# An antibody Fv against a Streptomyces phage head-tail adaptor

The surface this antibody covers is a patchwork of loops and short stretches of strand on a phage head-tail adaptor from Streptomyces. Small hydrophobic side chains and exposed backbone lie among charged groups, most of them basic. The binding outcomes described here are predictions, drawn from computed models of the antibody bound to its target.

Target: MLLLPTDDVTILTRPEATRDRQNNRVVDWSDAERTTYRARVQFLSSTETEQQGDQVITDLEVFLPPEAVVTAVDQAEVDGVTYRVHGKPQVQRGAGPIAQLDHMRIVLREVTG

Starting antibody: VH: EVQLQESGPSLVKPSQTLSLTCSVTGDSITENQWSWIRKFPGNKLEYMGYIDYDGNKNYHPSLKSRISITRDTSKNQHYLQLSSVTTEDTATYYCANEDLDYWGEGTLVTVSA VL: DIVLTQSPATLSVTPGDSVSLSCRASQSIYATLHWYQQKSHESPRLLIKYVNTLHSGIPSRFSGSGSGTDFTLSINSVETEDFGMYFCQQDASDNDTFGGGTKLEIK

Folding the sequences together gives this model.
């Protein structure tokens, strides 16, 4: 299992889009509402995240509290690095002889731009 | 300002494939995840599935054998195909973004011999 | 699948009344409950995300509450433009579902 140096994940809620001087749609992420959660962060295996092309993409699998508010259009910041939410956030149900906590599972992909 | 518009035939015969187009203006389809929803007579809504930022699909299990959601990023369009239709597929079909805060106008598709 | 049960099926009121619409989930969906309005011949319109976050442009007479399995949409002082269908929706899992709807109609 791969470990990251921090358990803190900040969700950046996508702000409303505006238009620039050329009438292009622009989202200004500096306006994003930020919410930090204590989370478990893991690297996804290469068989789940590897993409065809010129680069290998390594995604993060993040387990947030199940009440976390996060959407497929939001971003996240982990240890100063910005990621986009990849795919659909899902509540995962715990199971076992001890009541396991449910989690909000998200997948994050680094923003390279 | 984001606008979605469904287009396609309003009448389809049983056993044929229903094919619909969603045209998106005011946003690039690579900046969102896109969904199809249908409303049956009697006001019952059914979420059909979505296509994500990278073109991966997730479909409602009851439709999985018959549904295909695809996209063409150069045309800024995404598509629904539903094969082997019956009269029970008669519904108003909507395209929307994944968060379901932008909806198309909807198009009524009747399946009738 | 997570079943959302809305009640009542129909609610007949006079403009100016305050009302509450119920949505119950078959298992906990935490805060992943959203509310939509659909008037005749229109597309659904998002009212509230995540139980109680009012969507941009929605009048403040709309509010939401609840948690876990029991959720409520409240309309303070119903206006004539508010009559129509109201749906709750959950997206806690890949299998998004909608409630059966509540029709808000004039008495």

Residues are numbered sequentially along each chain, without a standard antibody scheme. At the start, the heavy chain lies against target R25, A72, V73, R84, H86, G87, K88 and R109. The light chain covers target P66, V69 to T71, K88, Q90, V91, R93 and D102. Each design is built on, and compared with, the best design so far.

## 1. Light-chain Q27→K

Light-chain Q27→K leaves the modelled interaction about as strong as before. The glutamine, in CDR-L1, rests against target R93, and the lysine does the same while bringing a like charge close. Flexible side chains may be able to keep their charged tips far enough apart to limit the cost. The mutation is not kept.

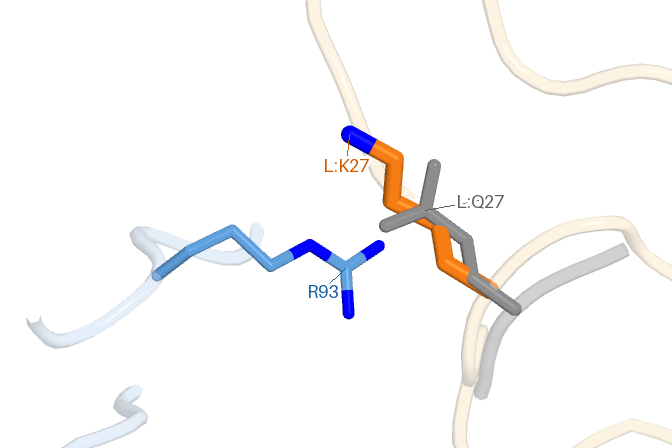
Light-chain Q27→K beside target R93, with the old side chain in gray, the new one in orange and target residues in blue. These views use one predicted model apiece and draw its polar contacts as dashes; the description keeps to bonds found in a majority of the models.

## 2. Light-chain I29→Y + D91→Q

With light-chain I29→Y + D91→Q, the modelled interface deteriorates sharply. Beforehand, I29 in CDR-L1 only grazes target R93, and D91 in CDR-L3 grazes target K88 and P89. Afterwards the antibody cannot be placed with confidence. Larger side chains might distort these loops, but neither mutation can be singled out, and both are dropped.

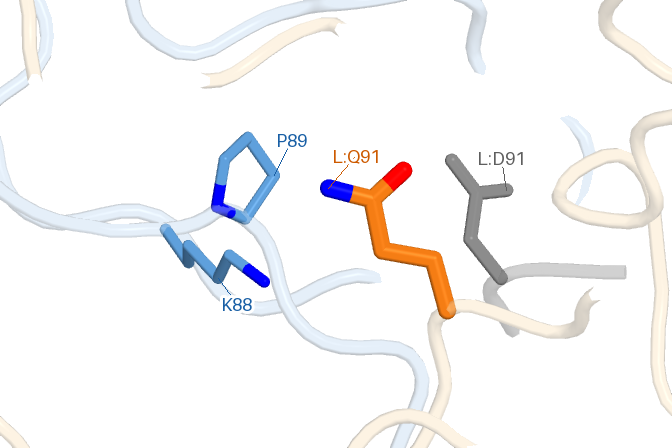
Light-chain D91→Q with target K88 and P89.

## 3. Light-chain T32→Q + D94→Q

The pair light-chain T32→Q + D94→Q is expected to help. In CDR-L1, the longer Q32 settles against target M104, which threonine scarcely reached. In CDR-L3, Q94 gives up the aspartate's hydrogen bond to target Q90 and only brushes Q90 and K88, while light-chain D91 gains a backbone hydrogen bond to K88. Better reach toward the methionine is a plausible benefit, though the credit cannot be divided. Both mutations are carried forward.

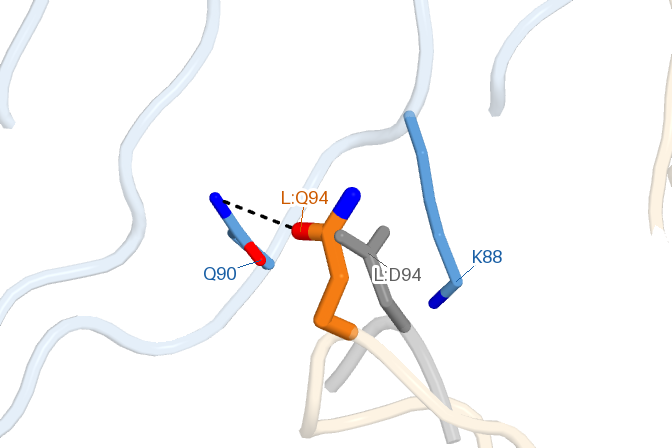
Light-chain D94→Q with target K88 and Q90.

## 4. Light-chain Y30→R + S56→E + D91→S

The modelled interaction gets much weaker with light-chain Y30→R + S56→E + D91→S. Y30, in CDR-L1, had nestled against target P66, V91 and D102 and hydrogen-bonded to D102. S56, in CDR-L2, was only just in reach of target E16, and D91 bonded to target K88 through backbone. No reliable binding arrangement emerges for the mutant. The tyrosine had the most to lose, but this design alone cannot assign the cause, and it is discarded.

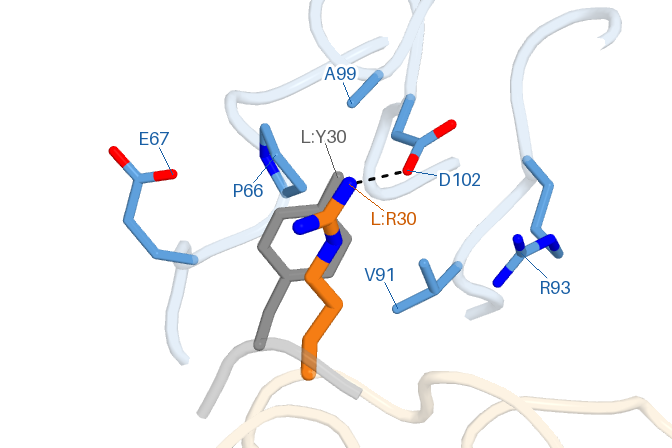
Light-chain Y30→R with target P66, V91, D102 and their neighbours.

## 5. Light-chain A31→N

Light-chain A31→N is predicted to make little difference. The CDR-L1 alanine has no steady partner, whereas asparagine lies against target E67 and hydrogen-bonds to its backbone. Meanwhile light-chain Q32 loses target M104, and light-chain S93 loses its backbone bond to target K88. The gains and losses may cancel, and the alanine stays.

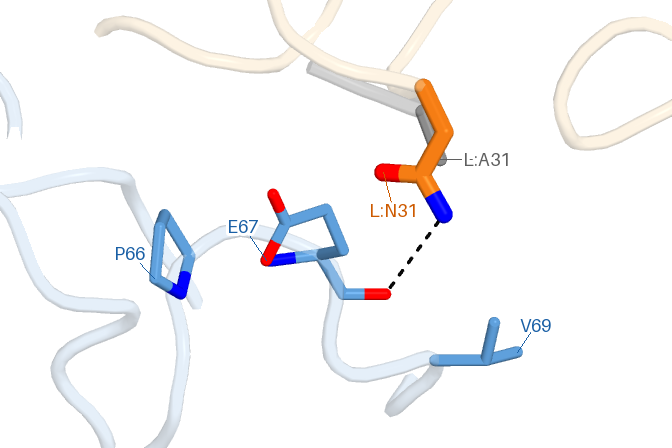
Light-chain A31→N with target P66, E67 and V69.

## 6. Light-chain D91→S

On its own, light-chain D91→S improves the modelled interface. Both residues make the same backbone hydrogen bond to target K88, so the contacts do not explain the gain. A small, neutral side chain may fit the base of CDR-L3 more easily than a carboxylate, which is costly to shield from water. The serine joins the best design so far, and looks an unlikely cause of the loss in design 4.

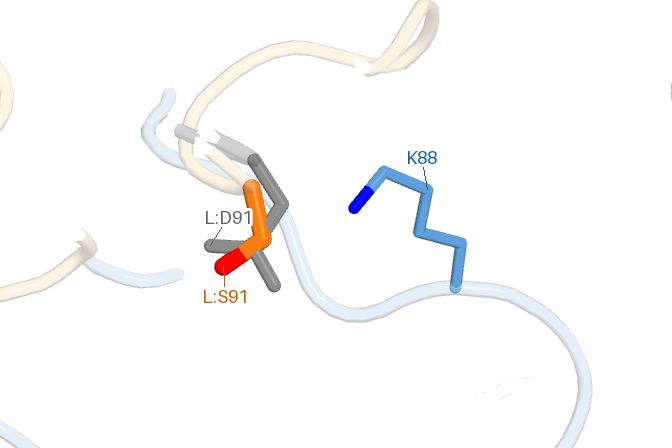
Light-chain D91→S beside target K88.

## 7. Heavy-chain Q33→Y + E98→H + light-chain S93→T

Together, heavy-chain Q33→Y + E98→H + light-chain S93→T are predicted to be harmless but no real help. In CDR-H1, Y33 exchanges the glutamine's hydrogen bond to the backbone of target A72 for one to that of G87, and leans on both residues. H98, in CDR-H3, keeps the contact with A72, and T93, in CDR-L3, keeps the backbone bond to target K88.

Elsewhere, heavy-chain Y50 loses target G87, and light-chain Q94 loses a backbone bond it had formed with target Q90. Contacts seem to be mostly redistributed, and none of the mutations is retained.

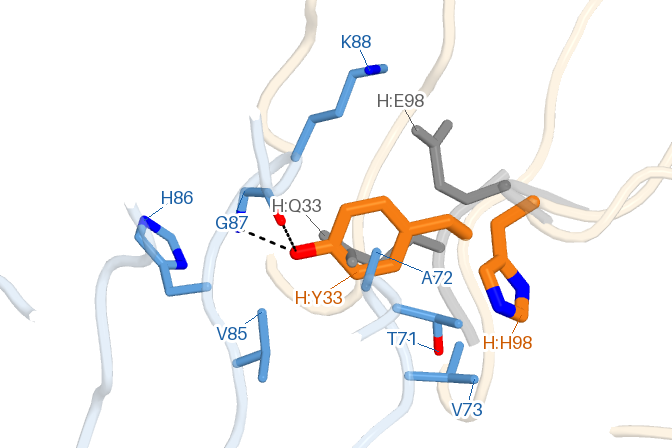
Heavy-chain Q33→Y + E98→H with target A72, G87, K88 and nearby residues.

## 8. Light-chain Y30→R

Light-chain Y30→R, now alone, is expected to hurt badly. Where tyrosine fitted against target P66, V91 and D102, arginine yields no dependable model of the complex. It could in principle pair with D102, but a flexible, charged chain is probably a poor substitute for a flat ring against proline and valine. This mutation is enough to account for design 4, and it is rejected.

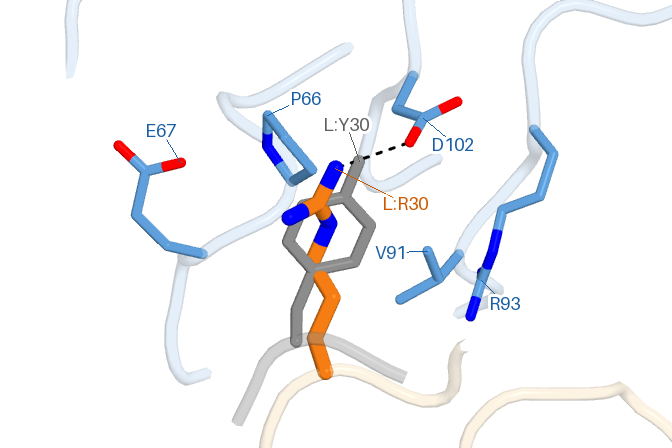
Light-chain Y30→R with target P66, E67, V91, R93 and D102.

## 9. Light-chain Y30→N

The modelled interface also deteriorates severely with light-chain Y30→N, and again the antibody's placement is uncertain. Asparagine can donate a hydrogen bond, but is probably too short to cover target P66 and V91 while reaching D102. With the arginine result, this suggests that the site needs the ring as well as a polar tip. Tyrosine stays.

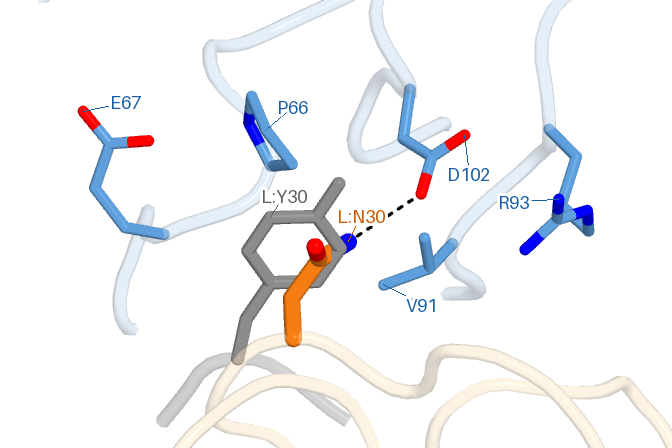
Light-chain Y30→N with target P66, E67, V91, R93 and D102.

## 10. Heavy-chain N56→D + light-chain A31→N + T53→R

Heavy-chain N56→D + light-chain A31→N + T53→R make the modelled interaction stronger. D56, in CDR-H2, stays at the margin near target H86 and no longer brushes R109. N31 again meets target E67 and bonds to its backbone. R53, in CDR-L2, reaches target V69, where threonine had no lasting contact. Heavy-chain Y50 loses target G87, and light-chain Q27 loses target R93.

Wider coverage of the target loop around E67 and V69 may outweigh these losses. N31 alone was neutral in an earlier background, however, and no single mutation can claim the gain. All three go forward.

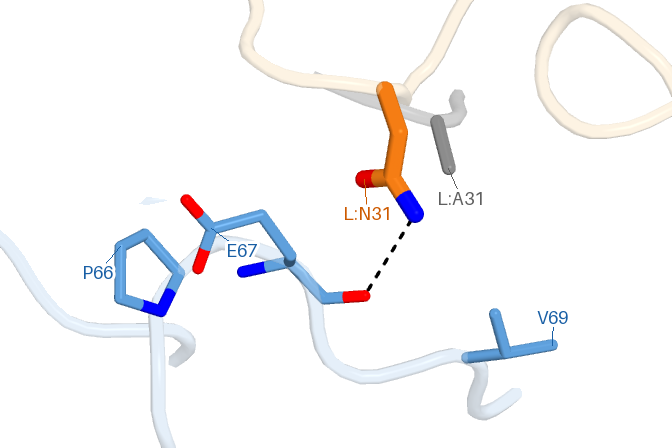
Light-chain A31→N with target P66, E67 and V69.

## 11. Light-chain Q32→T + Y50→L

Light-chain Q32→T + Y50→L is predicted to be harmful. By now Q32 hydrogen-bonds to the backbone of target A68 as well as lying against M104, whereas threonine merely skims M104 and V91. In CDR-L2, leucine preserves the tyrosine's contact with target V69.

Light-chain S91 and S93 lose their backbone bonds to target K88, and light-chain Y30 loses a bond to the backbone of target A99. Heavy-chain D99 gains target V73 and light-chain Q27 regains target R93, evidently without compensating. The result fits a need for reach at position 32, though the leucine may share the blame. Neither is kept.

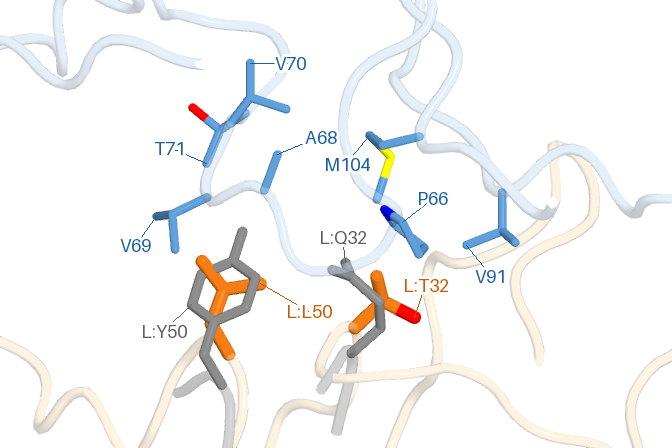
Light-chain Q32→T + Y50→L with target A68, V69, M104 and surrounding residues.

## 12. Light-chain Y50→F + A92→E

The modelled interaction weakens with light-chain Y50→F + A92→E. Locally the contacts look attractive: F50 rests on target V69 and T71, while E92, in CDR-L3, keeps the alanine's backbone pairing and side-chain contact with target V91 and adds a salt bridge to R93. Other gains include a salt bridge between light-chain R53 and target E33.

However, light-chain Q32 loses target A68 and M104, and light-chain Q94 loses a hydrogen bond to target Q90. Exposed salt bridges may be poor payment for a disturbed fit. Both mutations are set aside, with their separate effects unknown.

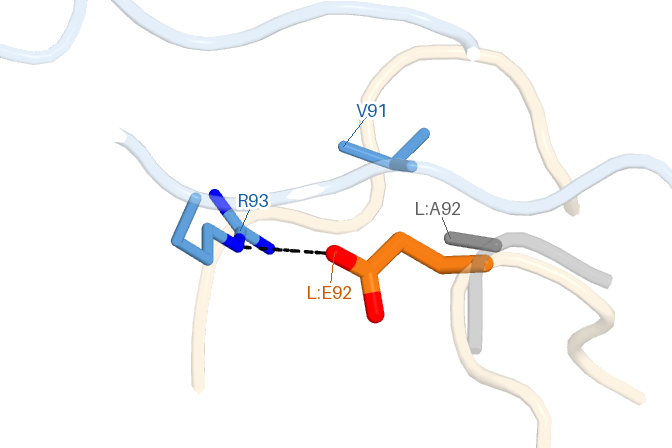
Light-chain A92→E with target V91 and R93.

## 13. Heavy-chain E98→L

Heavy-chain E98→L is predicted to be helpful. The glutamate sits against target A72, and leucine holds that contact while also reaching target K88, although light-chain Y30 loses its bond to the backbone of target A99. A nonpolar side chain probably suits the alanine's methyl group and the lysine's hydrocarbon stem better than a carboxylate does. The leucine becomes part of the best design so far.

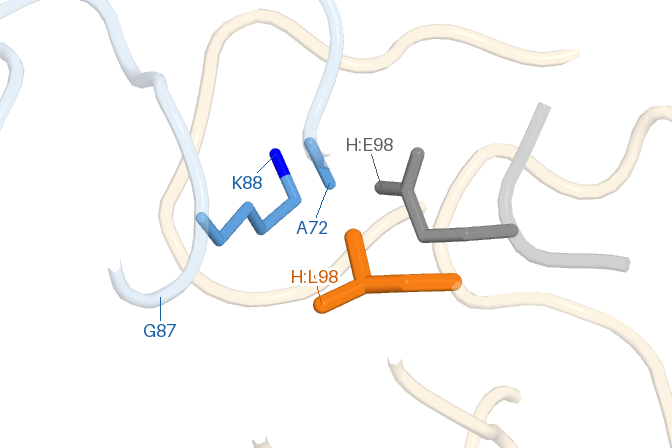
Heavy-chain E98→L with target A72, G87 and K88.

## 14. Heavy-chain G26→R

The modelled interface is essentially no better or worse with heavy-chain G26→R. The CDR-H1 glycine grazes target R25, while arginine makes a backbone hydrogen bond to target R19. Light-chain Y30 regains its bond to target A99, but heavy-chain D27 loses a salt bridge with target R14. This looks like an even trade along a basic edge of the site, and glycine remains.

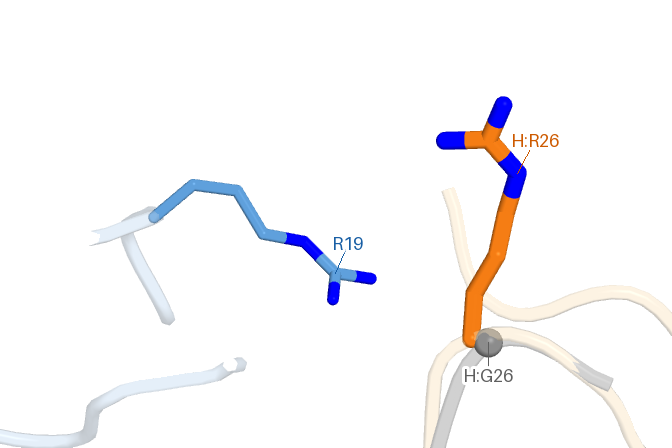
Heavy-chain G26→R beside target R19.

## 15. Light-chain A92→V

Light-chain A92→V is expected neither to help nor to hurt. Valine pairs backbone to backbone with target V91 and lies against it, just as alanine does. Light-chain Q27 gains contact with target R93, while heavy-chain D27 loses target R14 and light-chain S91 and S93 lose their backbone bonds to target K88. The extra bulk appears to buy nothing overall, so alanine is retained.

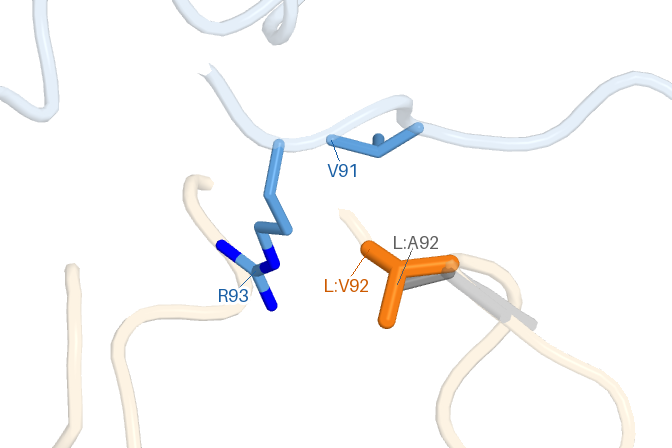
Light-chain A92→V with target V91 and R93.

## What this target wants from a binder

The best design overall is design 13, predicted to bind far better than the starting antibody, with a confidently modelled interface. It carries heavy-chain N56→D + E98→L and light-chain A31→N + T32→Q + T53→R + D91→S + D94→Q.

Final antibody: VH: EVQLQESGPSLVKPSQTLSLTCSVTGDSITENQWSWIRKFPGNKLEYMGYIDYDGDKNYHPSLKSRISITRDTSKNQHYLQLSSVTTEDTATYYCANLDLDYWGEGTLVTVSA VL: DIVLTQSPATLSVTPGDSVSLSCRASQSIYNQLHWYQQKSHESPRLLIKYVNRLHSGIPSRFSGSGSGTDFTLSINSVETEDFGMYFCQQSASQNDTFGGGTKLEIK

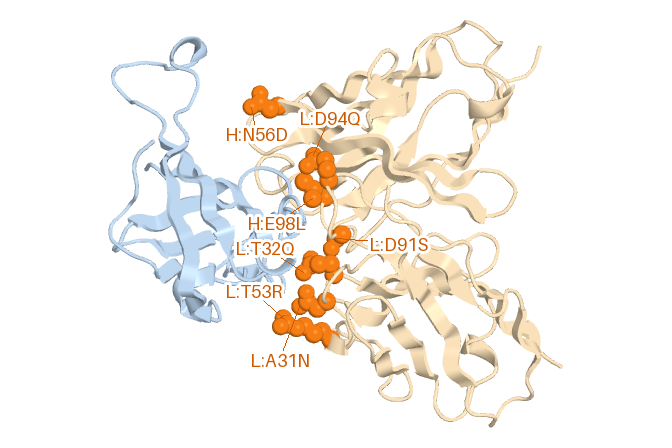
The whole final complex, with the target in pale blue, the antibody in pale orange and side chains that differ from the start as orange spheres.

Most clearly, the predictions favor tyrosine at light-chain 30, with its ring against target P66 and V91 and its hydroxyl available to D102. They also favor leucine over glutamate at heavy-chain 98, between target A72 and K88, and serine over aspartate at light-chain 91. Support for a long polar side chain at light-chain 32, reaching target M104, and for tyrosine at light-chain 50, over target V69, comes only from combined mutations. The same caution applies to light-chain N31, R53 and Q94 and heavy-chain D56.

Backbone hydrogen bonds carry much of the remaining modelled interface: light-chain S91 and S93 with target K88, light-chain A92 with target V91, and heavy-chain Q33, Y50, Y53 and D99 with the backbone of target A72, G87 and K88. Acidic residues meet the target's basic groups, with heavy-chain D27 at R14 and R25, heavy-chain D54 at R109 and light-chain D96 at K88, although these were never varied.

The predictions argue against trading the light-chain Y30 ring for a charged or short polar side chain, and against the paired enlargement of light-chain 29 and 91. They show no reward for added positive charge beside the target's arginines, or for a new hydrogen bond or salt bridge that comes at the expense of contacts already in place.